User: The target is a BrnT family toxin from Jiella.

Target sequence: MTFDWDEGKRRWLIDDRKIDFEDMKALFDGRPRLSYSYPRDGEDRTVSLGEINGRLFAVVWMWRGTTLWMITARRAWKREERHYLDMVERH

Starting antibody Fv: VH: EVQLVESGPALVKPTQTLTLTCSFSGFSLSTSTLDVSWIRQPPGKALEWLALIAVLGGNIYITYSSSLKTRLTISKDTSKSQVVLTMTNMDPVDTATYYCARLNFYPDLGAPAFDLWGRGTLVTVSS VL: QPVLTQPPSASGTPGQRVTISCSGSSSDFGRLIVSWYQQVPGTAPKLLIYGNNNRHSGVPDRFSGSKSATSASLAISGLQSEDEADYYCAASDGSDPDTTVFGGGTKLTVL

Here is the predicted structure of the unmutated complex.
Amino acid sequence: MTFDWDEGKRRWLIDDRKIDFEDMKALFDGRPRLSYSYPRDGEDRTVSLGEINGRLFAVVWMWRGTTLWMITARRAWKREERHYLDMVERH
Amino acid sequence: EVQLVESGPALVKPTQTLTLTCSFSGFSLSTSTLDVSWIRQPPGKALEWLALIAVLGGNIYITYSSSLKTRLTISKDTSKSQVVLTMTNMDPVDTATYYCARLNFYPDLGAPAFDLWGRGTLVTVSS
Amino acid sequence: QPVLTQPPSASGTPGQRVTISCSGSSSDFGRLIVSWYQQVPGTAPKLLIYGNNNRHSGVPDRFSGSKSATSASLAISGLQSEDEADYYCAASDGSDPDTTVFGGGTKLTVL
């Protein structure tokens, strides 16, 4: 699987949120993950939720050809955390 | 074009329960994805957020104002395209215009906002 | 629960730039995500700015939002008579955006 992003956005996320897209690749390594889609600017974007080092993160991404293009990353919202616990940790 | 319309009584007596309905029209997508809040505004005063009923992954998630949570109940009736708010034990200080508003998701910005408002309905609680 | 403070009034003459501030009582204002609403008297509020600095569709370019670690501002350049209205900031915690707090509002007078 190939990952890519805007490097300027990556630097902003590191500075402002202390989140690095490189570290977010771990959400796609086969660990438990919950995803949902939403429409944006005439196309669908995906939010993927997963734990990294005991904290729940959300990565917003889309397909660019065969590349997973990371748009942004953040800590999960409280609503997303409740949903993740309801759906994933029951297994 | 999506429209929201509030309905309910214009006048309520103290101690009574207020029931307000937010009706949707012009929305062709499933109302199961629509997030709705109630917000009130006493005459000449600031906006006050009351409650949210939201949807994620087919599940309903409800949040209330911490100061009013014991008096509020919000529910959604998708068969009628409606959201209903009840508020118990009404008092003259609860006199306000009550709005329903759509909370728009911006997951890529982390920043929901109320991008569509009803016209509001004035509820007067008699003295 | 943050308390959002706005000046109760602001004024300017046509063509001027006016700013309206929004500050929080919490030291963690930097975590908040701010939106701005315009309310013409007798009407419902309408969204101007979301996500601190994004203009909502159809909002003129002369409206802009900004945010620092301690405050947020709405700027109106090229002030016009139709900009006379009440302006509200609203904030959500970036980790819990399902709750919202409104500021007290600012009455903007033109002329």
């Amino acid at each position: 699987m190939t990952f890519d992003w805007d490097e300027g956005k990556r630097r902003w996320l590191i500075d402002d949120r202390k989140i690095d897209f490189e570290d977010m690749k771990a959400l796609f390594d086969g660990r438990p993950r919950l995803s949902y889609s939403y429409p944006r600017d005439g196309e669908d974007r995906t939010v993927s939720l997963g734990e990294i080092n005991g904290r729940l993160f959300a990565v917003v991404w889309m397909w660019r050809g065969t590349t997973l293009w990371m748009i942004t990353a953040r800590r999960a919202w409280k609503r997303e955390e409740r949903h993740y616990l309801d759906m994933v940790e029951r297994h | 074009e999506v429209q929201l319309v509030e309905s309910g009584p214009a006048l309520v007596k103290p101690t009574q329960t207020l029931t307000l309905t937010c009706s949707f029209s012009g929305f062709s997508l499933s109302t199961s994805t629509l997030d709705v809040s109630w917000i009130r505004q006493p005459p000449g005063k600031a906006l006050e957020w009351l409650a949210l009923i939201a949807v994620l992954g087919g599940n309903i998630y409800i949040t209330y104002s911490s100061s009013l949570k014991t008096r509020l109940t919000i529910s959604k009736d998708t068969s009628k395209s409606q959201v209903v708010l009840t508020m118990t034990n009404m008092d003259p200080v609860d006199t306000a215009t009550y709005y329903c508003a759509r909370l728009n998701f911006y997951p890529d910005l982390g920043a929901p906002a109320f991008d569509l408002w009803g016209r509001g309905t004035l509820v007067t609680v008699s003295s | 629960q943050p308390v959002l403070t706005q000046p109760p009034s602001a004024s300017g003459t046509p063509g001027q730039r006016v700013t309206i501030s929004c500050s929080g009582s919490s030291s963690d204002f930097g975590r908040l995500i701010v939106s701005w609403y315009q309310q013409v008297p007798g009407t419902a509020p309408k969204l101007l700015i979301y996500g601190n600095n994004n203009r909502h569709s159809g909002v003129p370019d002369r409206f802009s939002g900004s945010k620092s670690a301690t405050s947020a501002s709405l700027a109106i350049s090229g002030l016009q008579s139709e900009d006379e209205a009440d302006y509200y900031c609203a904030a959500s915690d970036g980790s819990d955006p399902d709750t919202t707090v409104f500021g007290g509002g600012t009455k903007l007078t033109v002329l």

Every structure and effect here comes from computational prediction, with nothing measured.

Round 1 pairs heavy-chain Gly57→Ala with light-chain Asp96→Gln, numbering sequentially along each chain. Gly57 grazes target His83, and Asp96 rests against target Lys78. Is predicted binding stronger or weaker?

Advisor: Weaker, so the starting design remains the reference, the best so far. Ala57 meets His83 and Gln96 keeps the Lys78 contact, but light-chain Asp98 loses its salt bridge to target Arg79. Removing an acid beside these basic residues may be the cost, though neither mutation is isolated.

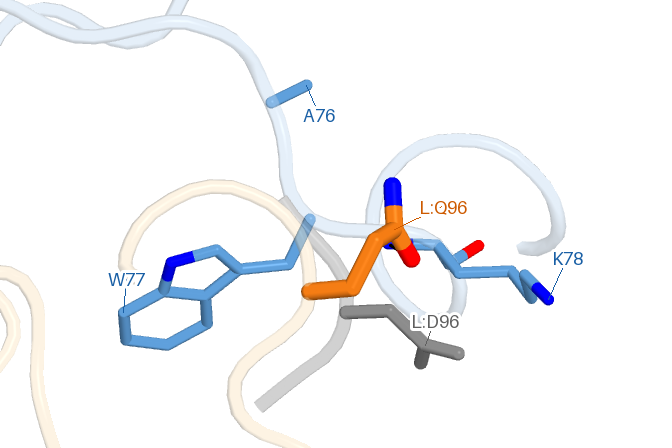
Light-chain Asp96→Gln, with the old side chain gray, the new one orange, and target Ala76, Trp77 and Lys78 blue. The close-ups each come from a single predicted structure, whose polar contacts are dashed; the text goes by what most predictions agree on, which may be fewer bonds.

User: Round 2 is heavy-chain Asp108→Glu. The aspartate hydrogen-bonds to target Tyr38 and forms salt bridges with target Arg40 and Arg45. Is modelled binding tightened or loosened?

Advisor: Seemingly neither, and the reference stands. Glutamate keeps the salt bridges and the side-chain hydrogen bond, losing a backbone one to Tyr38. This site appears to accept either acid.

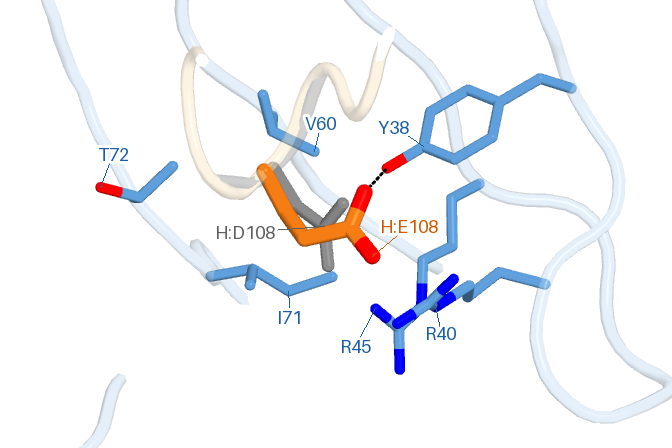
Heavy-chain Asp108→Glu with target Tyr38, Arg40 and Arg45.

User: Round 3 combines heavy-chain Tyr61→Trp and Ala111→Asp. Tyr61 lies against target Arg79, Arg82 and His83, hydrogen-bonding to the histidine, while Ala111 brushes target Trp77. What outcome would you anticipate?

Advisor: A predicted decline. Asp111 pairs with target Arg17, but Trp61 loses His83, the antibody shifts, and hydrogen bonds from heavy-chain Asn59, Pro107 and Asp108 are lost. The bulkier ring, lacking a hydroxyl, may fit poorly, though Asp111 could also be responsible.

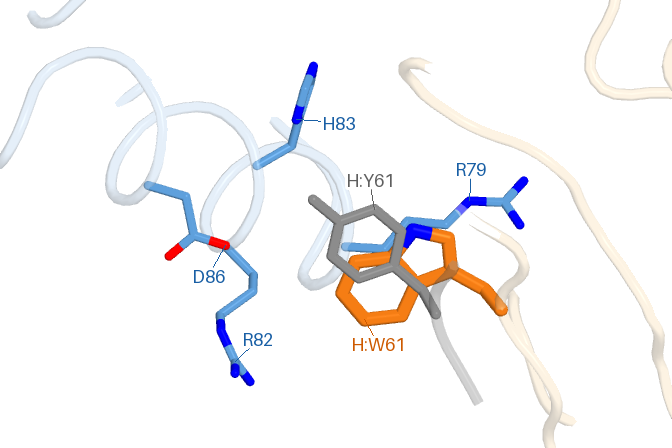
Heavy-chain Tyr61→Trp with target Arg79, Arg82, His83 and Asp86.

User: Round 4 brings heavy-chain Pro107→Tyr and light-chain Gly94→Glu. Pro107 touches target Tyr38 and Val47, and its backbone hydrogen-bonds to target Arg74. Gly94 skims target Trp77. Stronger or weaker?

Advisor: Stronger in the prediction, making this the reference. Tyr107 nestles among target Tyr36, Tyr38 and Trp77, and the Glu94 backbone hydrogen-bonds to Trp77. Losses include the Arg74 bond and the salt bridge from heavy-chain Asp35 to target Arg79. Added aromatic contact plausibly outweighs them, but the credit cannot be divided between the mutations.

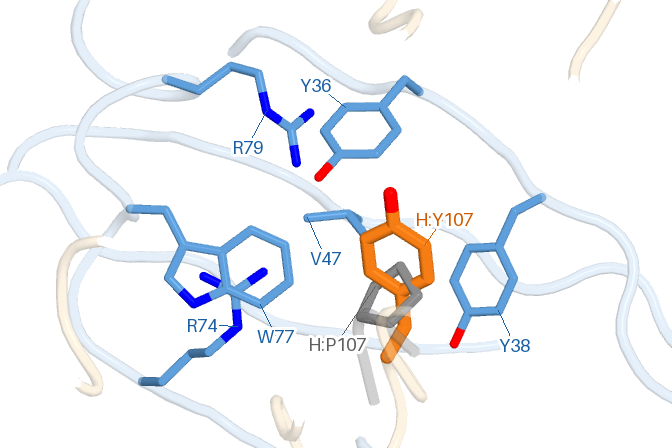
Heavy-chain Pro107→Tyr with target Tyr36, Tyr38, Val47, Arg74 and Trp77.

User: Round 5 tries heavy-chain Leu56→Lys and light-chain Ser95→Arg. Leu56 sits against target Tyr36, Arg79, Glu80 and His83, and Ser95 shares a backbone hydrogen bond with target Lys78. Is binding tightened or loosened?

Advisor: Greatly loosened, by the look of the prediction. Lys56 gives up the leucine's packing and puts positive charge near Arg79. Arg95 keeps the backbone bond and pairs with target Glu81, but approaches target Arg75. Lost packing and charge repulsion probably both contribute.

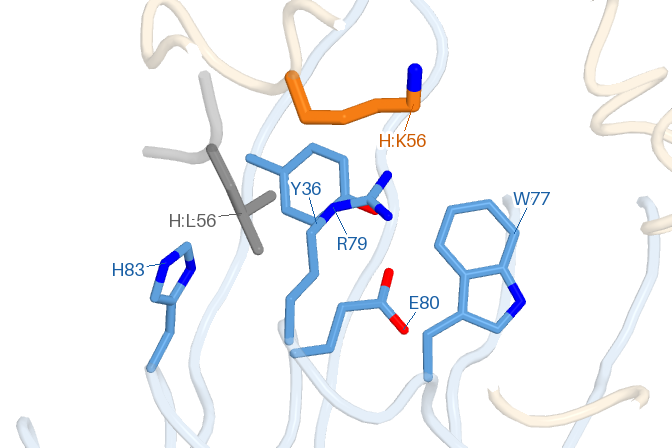
Heavy-chain Leu56→Lys with target Tyr36, Arg79, Glu80 and His83.

User: Round 6 is heavy-chain Phe105→Leu. The phenylalanine leans on target Trp77 and Arg79. What would you expect for binding?

Advisor: A predicted improvement, and Leu105 joins the reference. It touches the same residues, while heavy-chain Asp35 regains its salt bridge to Arg79 and heavy-chain Tyr61 loses contact with that arginine. The smaller side chain may give Arg79 room to reach the acid.

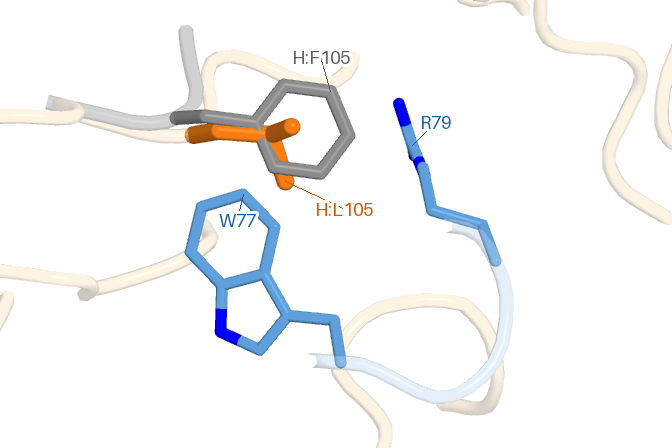
Heavy-chain Phe105→Leu with target Trp77 and Arg79.

User: Round 7 is heavy-chain Tyr61→Ser. The tyrosine now lies against target Arg82 and His83 and hydrogen-bonds to target His83 and Asp86. Which word fits, stronger or weaker?

Advisor: Weaker, as modelled. Serine scarcely reaches the target, and new hydrogen bonds from heavy-chain Asn59 and Leu109 do not compensate. The ring seems needed both for packing and to carry the hydroxyl to its partners.

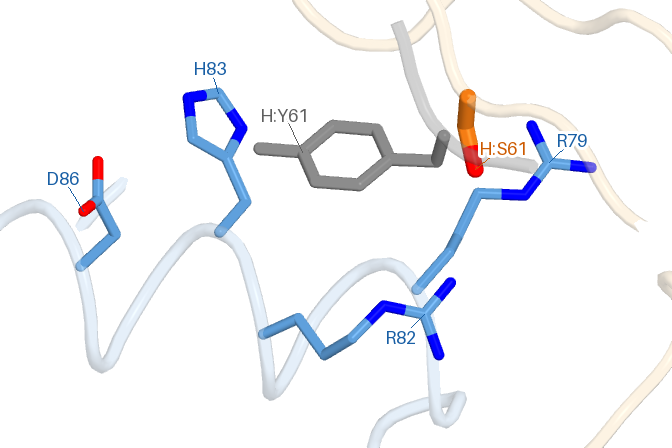
Heavy-chain Tyr61→Ser with target Arg79, Arg82, His83 and Asp86.

User: Round 8 combines heavy-chain Leu56→Tyr and Asp108→Met. Leu56 contacts target Tyr36, Arg79, Glu80 and His83, and Asp108 engages target Tyr38, Arg40 and Arg45. Does binding tighten or loosen?

Advisor: It is predicted to loosen sharply. Tyr56 keeps the leucine's neighbours and adds a hydrogen bond to Tyr36, but Met108 touches only target Ile71. Losing the acid's salt bridges is the likeliest cause, although the tyrosine may share the blame.

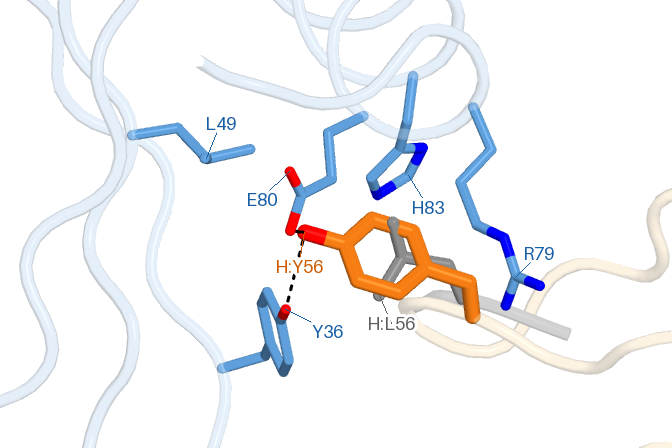
Heavy-chain Leu56→Tyr with target Tyr36, Arg79, Glu80 and His83.

User: Round 9 makes heavy-chain Leu56→Val and Leu105→Phe. Leu56 has those same neighbours, and Leu105 touches target Trp77 and Arg79. What do you anticipate?

Advisor: A large decline in predicted binding. Val56 reaches only target Tyr36, so it seems too short to span the site. Phe105 keeps the leucine's partners but reverses the favorable mutation of round 6, so both probably cost something.

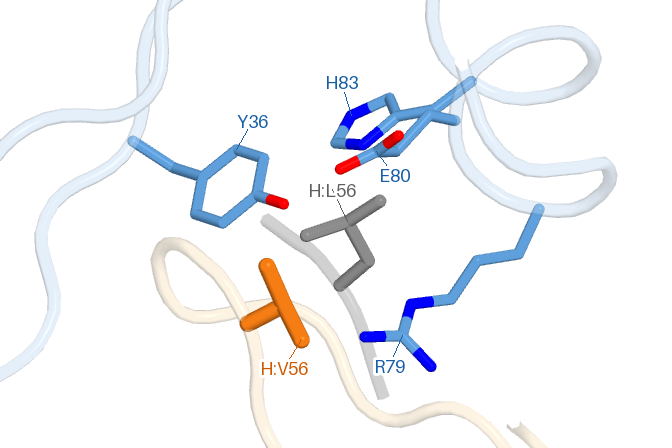
Heavy-chain Leu56→Val with target Tyr36, Arg79, Glu80 and His83.

User: Round 10 is heavy-chain Gly110→Asp. The glycine only brushes target Trp77. Is computed binding stronger or weaker?

Advisor: Neither; about equal, so the reference keeps glycine. Asp110 forms a salt bridge with target Arg17, touches target Arg74 and hydrogen-bonds to Trp77. These contacts look favorable and do not explain the lack of gain.

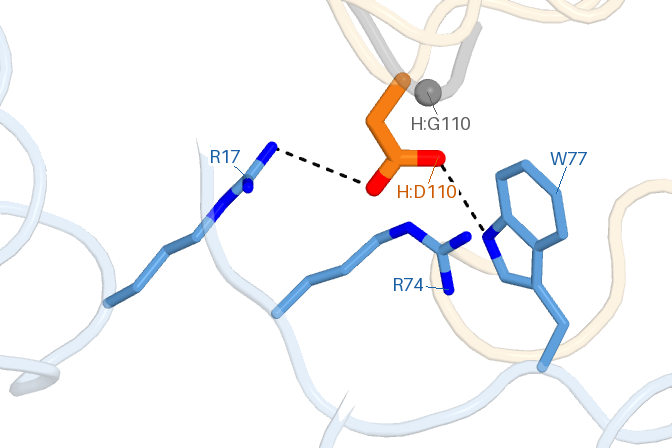
Heavy-chain Gly110→Asp with target Arg17, Arg74 and Trp77.

User: Round 11 is heavy-chain Leu109→Ser, where the leucine grazes target Arg17. Is predicted binding tightened or loosened?

Advisor: Seemingly neither. Serine has equally little contact with Arg17, suggesting that this side chain contributes little.

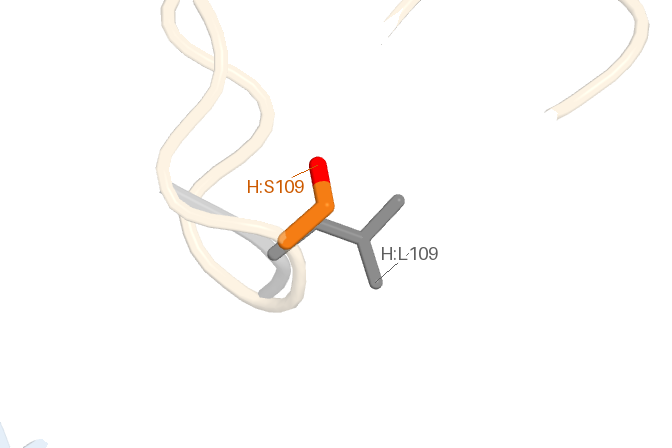
Heavy-chain Leu109→Ser, with no target residue close enough to draw.

User: Round 12 is light-chain Asp98→Glu. The aspartate lies against target Arg79 in a salt bridge. What outcome would you expect?

Advisor: A decline in modelled binding. Glutamate keeps the salt bridge and adds a hydrogen bond to the Arg79 backbone, so the contacts do not account for the result.

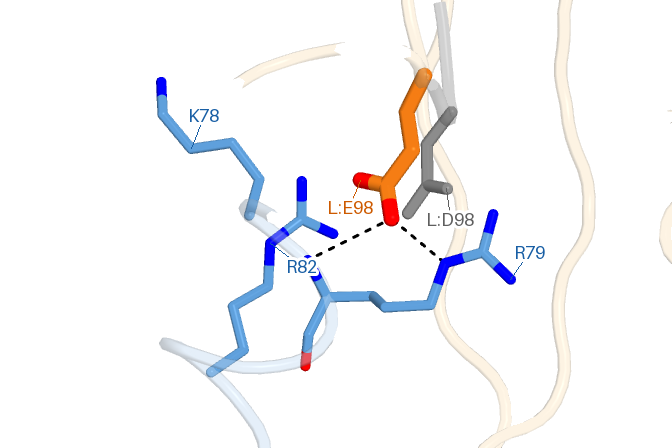
Light-chain Asp98→Glu with target Lys78, Arg79 and Arg82.

User: Round 13 pairs heavy-chain Leu52→Ile and Leu109→Phe. The leucines just skim target Arg79 and Arg17, respectively. Stronger or weaker?

Advisor: About equal in the prediction. Both replacements stay at the fringe of the interface, which probably explains why their shapes matter little.

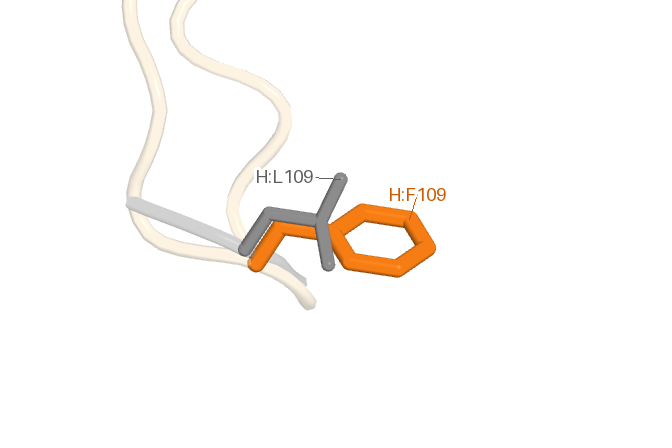
Heavy-chain Leu109→Phe, with no target residue near enough to show.

User: Round 14 is heavy-chain Thr33→Asp. The threonine has no lasting contact with the target. Tightened or loosened?

Advisor: Neither, as computed. The aspartate finds no steady partner either, so extra negative charge alone seems insufficient.

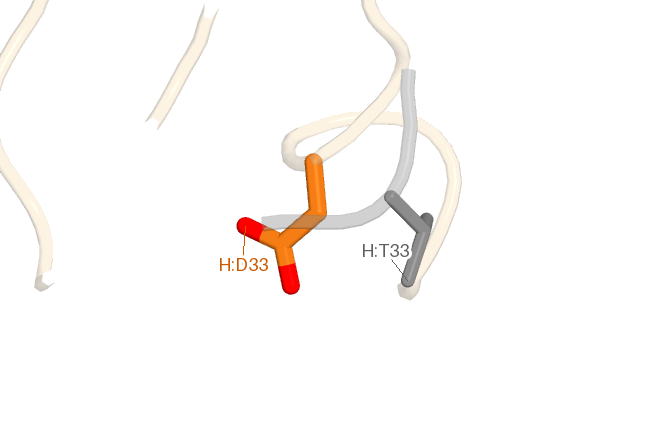
Heavy-chain Thr33→Asp, with no target residue within drawing range.

User: Round 15 is light-chain Ser95→Ala. The serine's backbone hydrogen-bonds to that of target Lys78. What do you anticipate?

Advisor: Essentially no change in predicted binding. Alanine keeps the backbone bond, so the hydroxyl appears dispensable.

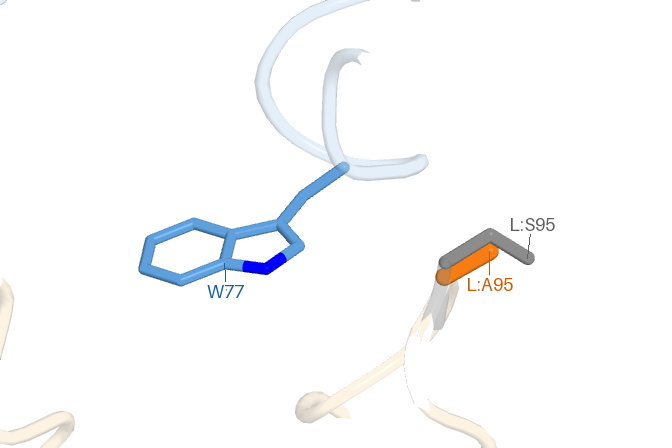
Light-chain Ser95→Ala with target Trp77.

User: Round 16 combines heavy-chain Asp108→Glu and light-chain Pro97→Leu. Asp108 engages target Tyr38, Arg40 and Arg45, and Pro97 rests on target Trp77. Is binding stronger or weaker?

Advisor: Predicted to be weaker. Glu108 keeps those partners and adds target Ile71, while Leu97 still meets Trp77. Since Glu108 is neutral in round 2, suspicion falls on losing proline's rigidity, though Leu97 is not tested alone.

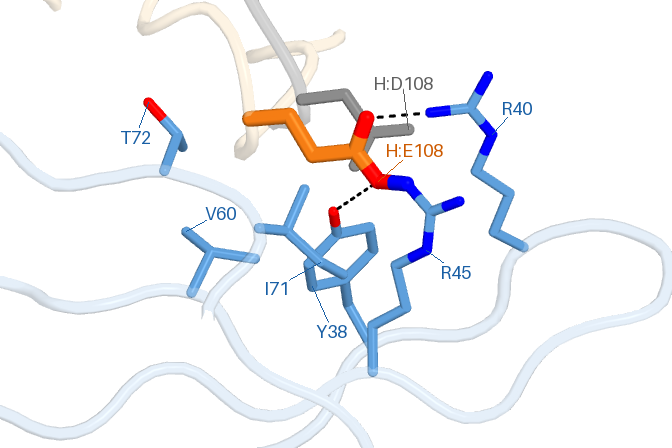
Heavy-chain Asp108→Glu with target Tyr38, Arg40, Arg45 and Ile71.

User: Round 17 combines heavy-chain Asp108→Glu and Gly110→Asp. Asp108 has the same partners, and Gly110 grazes target Trp77. Is binding tightened or loosened?

Advisor: Tightened, by the look of the prediction, and both enter the reference. Glu108 keeps its partners and reaches target Ile71. Asp110 forms salt bridges with target Arg17 and Arg74, and light-chain Asp96 gains one with target Lys78. Each mutation alone is neutral in an earlier round, so together they may seat the loop better among the arginines.

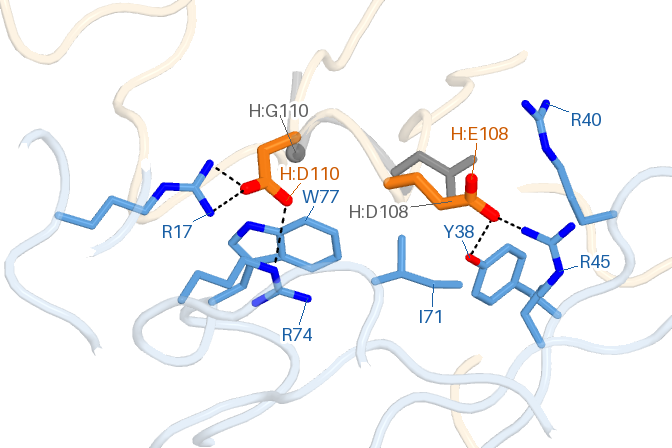
Heavy-chain Asp108→Glu and Gly110→Asp with target Arg17, Tyr38, Arg40, Arg45, Ile71 and Arg74.

User: Round 18 pairs heavy-chain Asn59→Lys with light-chain Ser95→Thr. Asn59 lightly brushes target His83, Asp86 and Met87, and Ser95 has its backbone bond to target Lys78. What would you expect?

Advisor: Essentially no predicted change, so the reference stands. Thr95 keeps the backbone bond. Lys59 settles against target Met87 but nears target Arg90, so packing and repulsion may cancel.

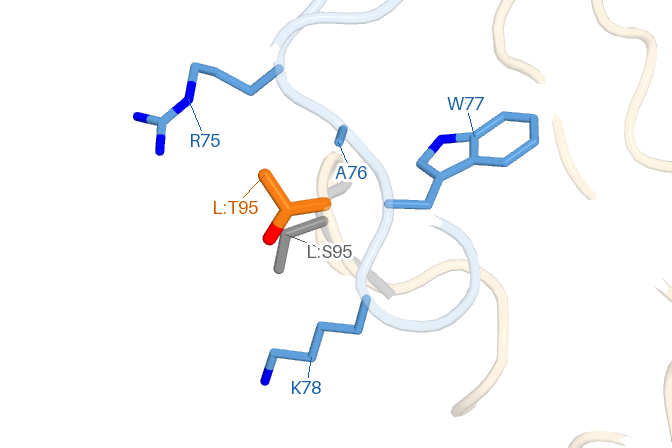
Light-chain Ser95→Thr with target Arg75, Ala76, Trp77 and Lys78.

User: Which design is best overall?

Advisor: The reference from round 17, predicted to bind far better than the start, with a confidently modelled interface. It carries heavy-chain Phe105→Leu, Pro107→Tyr, Asp108→Glu and Gly110→Asp, plus light-chain Gly94→Glu.

Final sequence: VH: EVQLVESGPALVKPTQTLTLTCSFSGFSLSTSTLDVSWIRQPPGKALEWLALIAVLGGNIYITYSSSLKTRLTISKDTSKSQVVLTMTNMDPVDTATYYCARLNLYYELDAPAFDLWGRGTLVTVSS VL: QPVLTQPPSASGTPGQRVTISCSGSSSDFGRLIVSWYQQVPGTAPKLLIYGNNNRHSGVPDRFSGSKSATSASLAISGLQSEDEADYYCAASDESDPDTTVFGGGTKLTVL

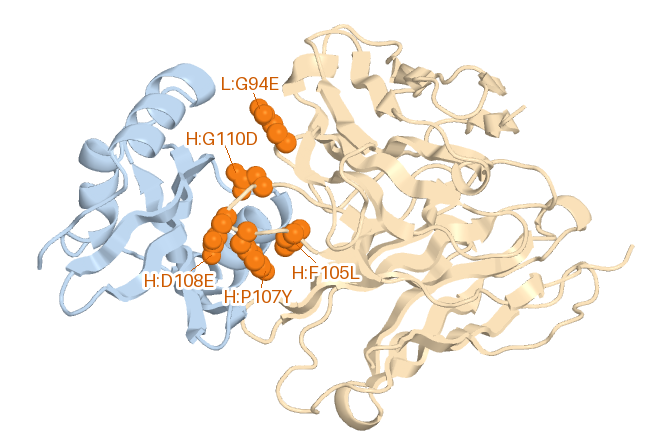
The whole final complex, with the target pale blue, the binder pale orange, and side chains that differ from the start as orange spheres.

User: What does this target want from a binder?

Advisor: The predictions favor acids placed directly against its basic residues. Heavy-chain Glu108 and Asp110 do best together, the first facing target Arg40 and Arg45, the second target Arg17 and Arg74. Heavy-chain Asp35 and light-chain Asp98 hold target Arg79, and light-chain Asp96 pairs with target Lys78.

They also favor well-sized packing residues: heavy-chain Tyr107 among the target's aromatic rings, heavy-chain Leu105 and light-chain Pro97 against target Trp77, heavy-chain Leu56 between target Tyr36 and the helix bearing Arg79, and heavy-chain Tyr61 reaching target His83 and Asp86. Heavy-chain position 109 is tolerant, and light-chain position 95 accepts small side chains.

The predictions disfavor serine at heavy-chain 61 and glutamate at light-chain 98. With less certainty, because the mutations come in pairs, they also argue against lysine or valine at heavy-chain 56, tryptophan at heavy-chain 61, leucine at light-chain 97, and removing the acid at heavy-chain 108 or light-chain 96.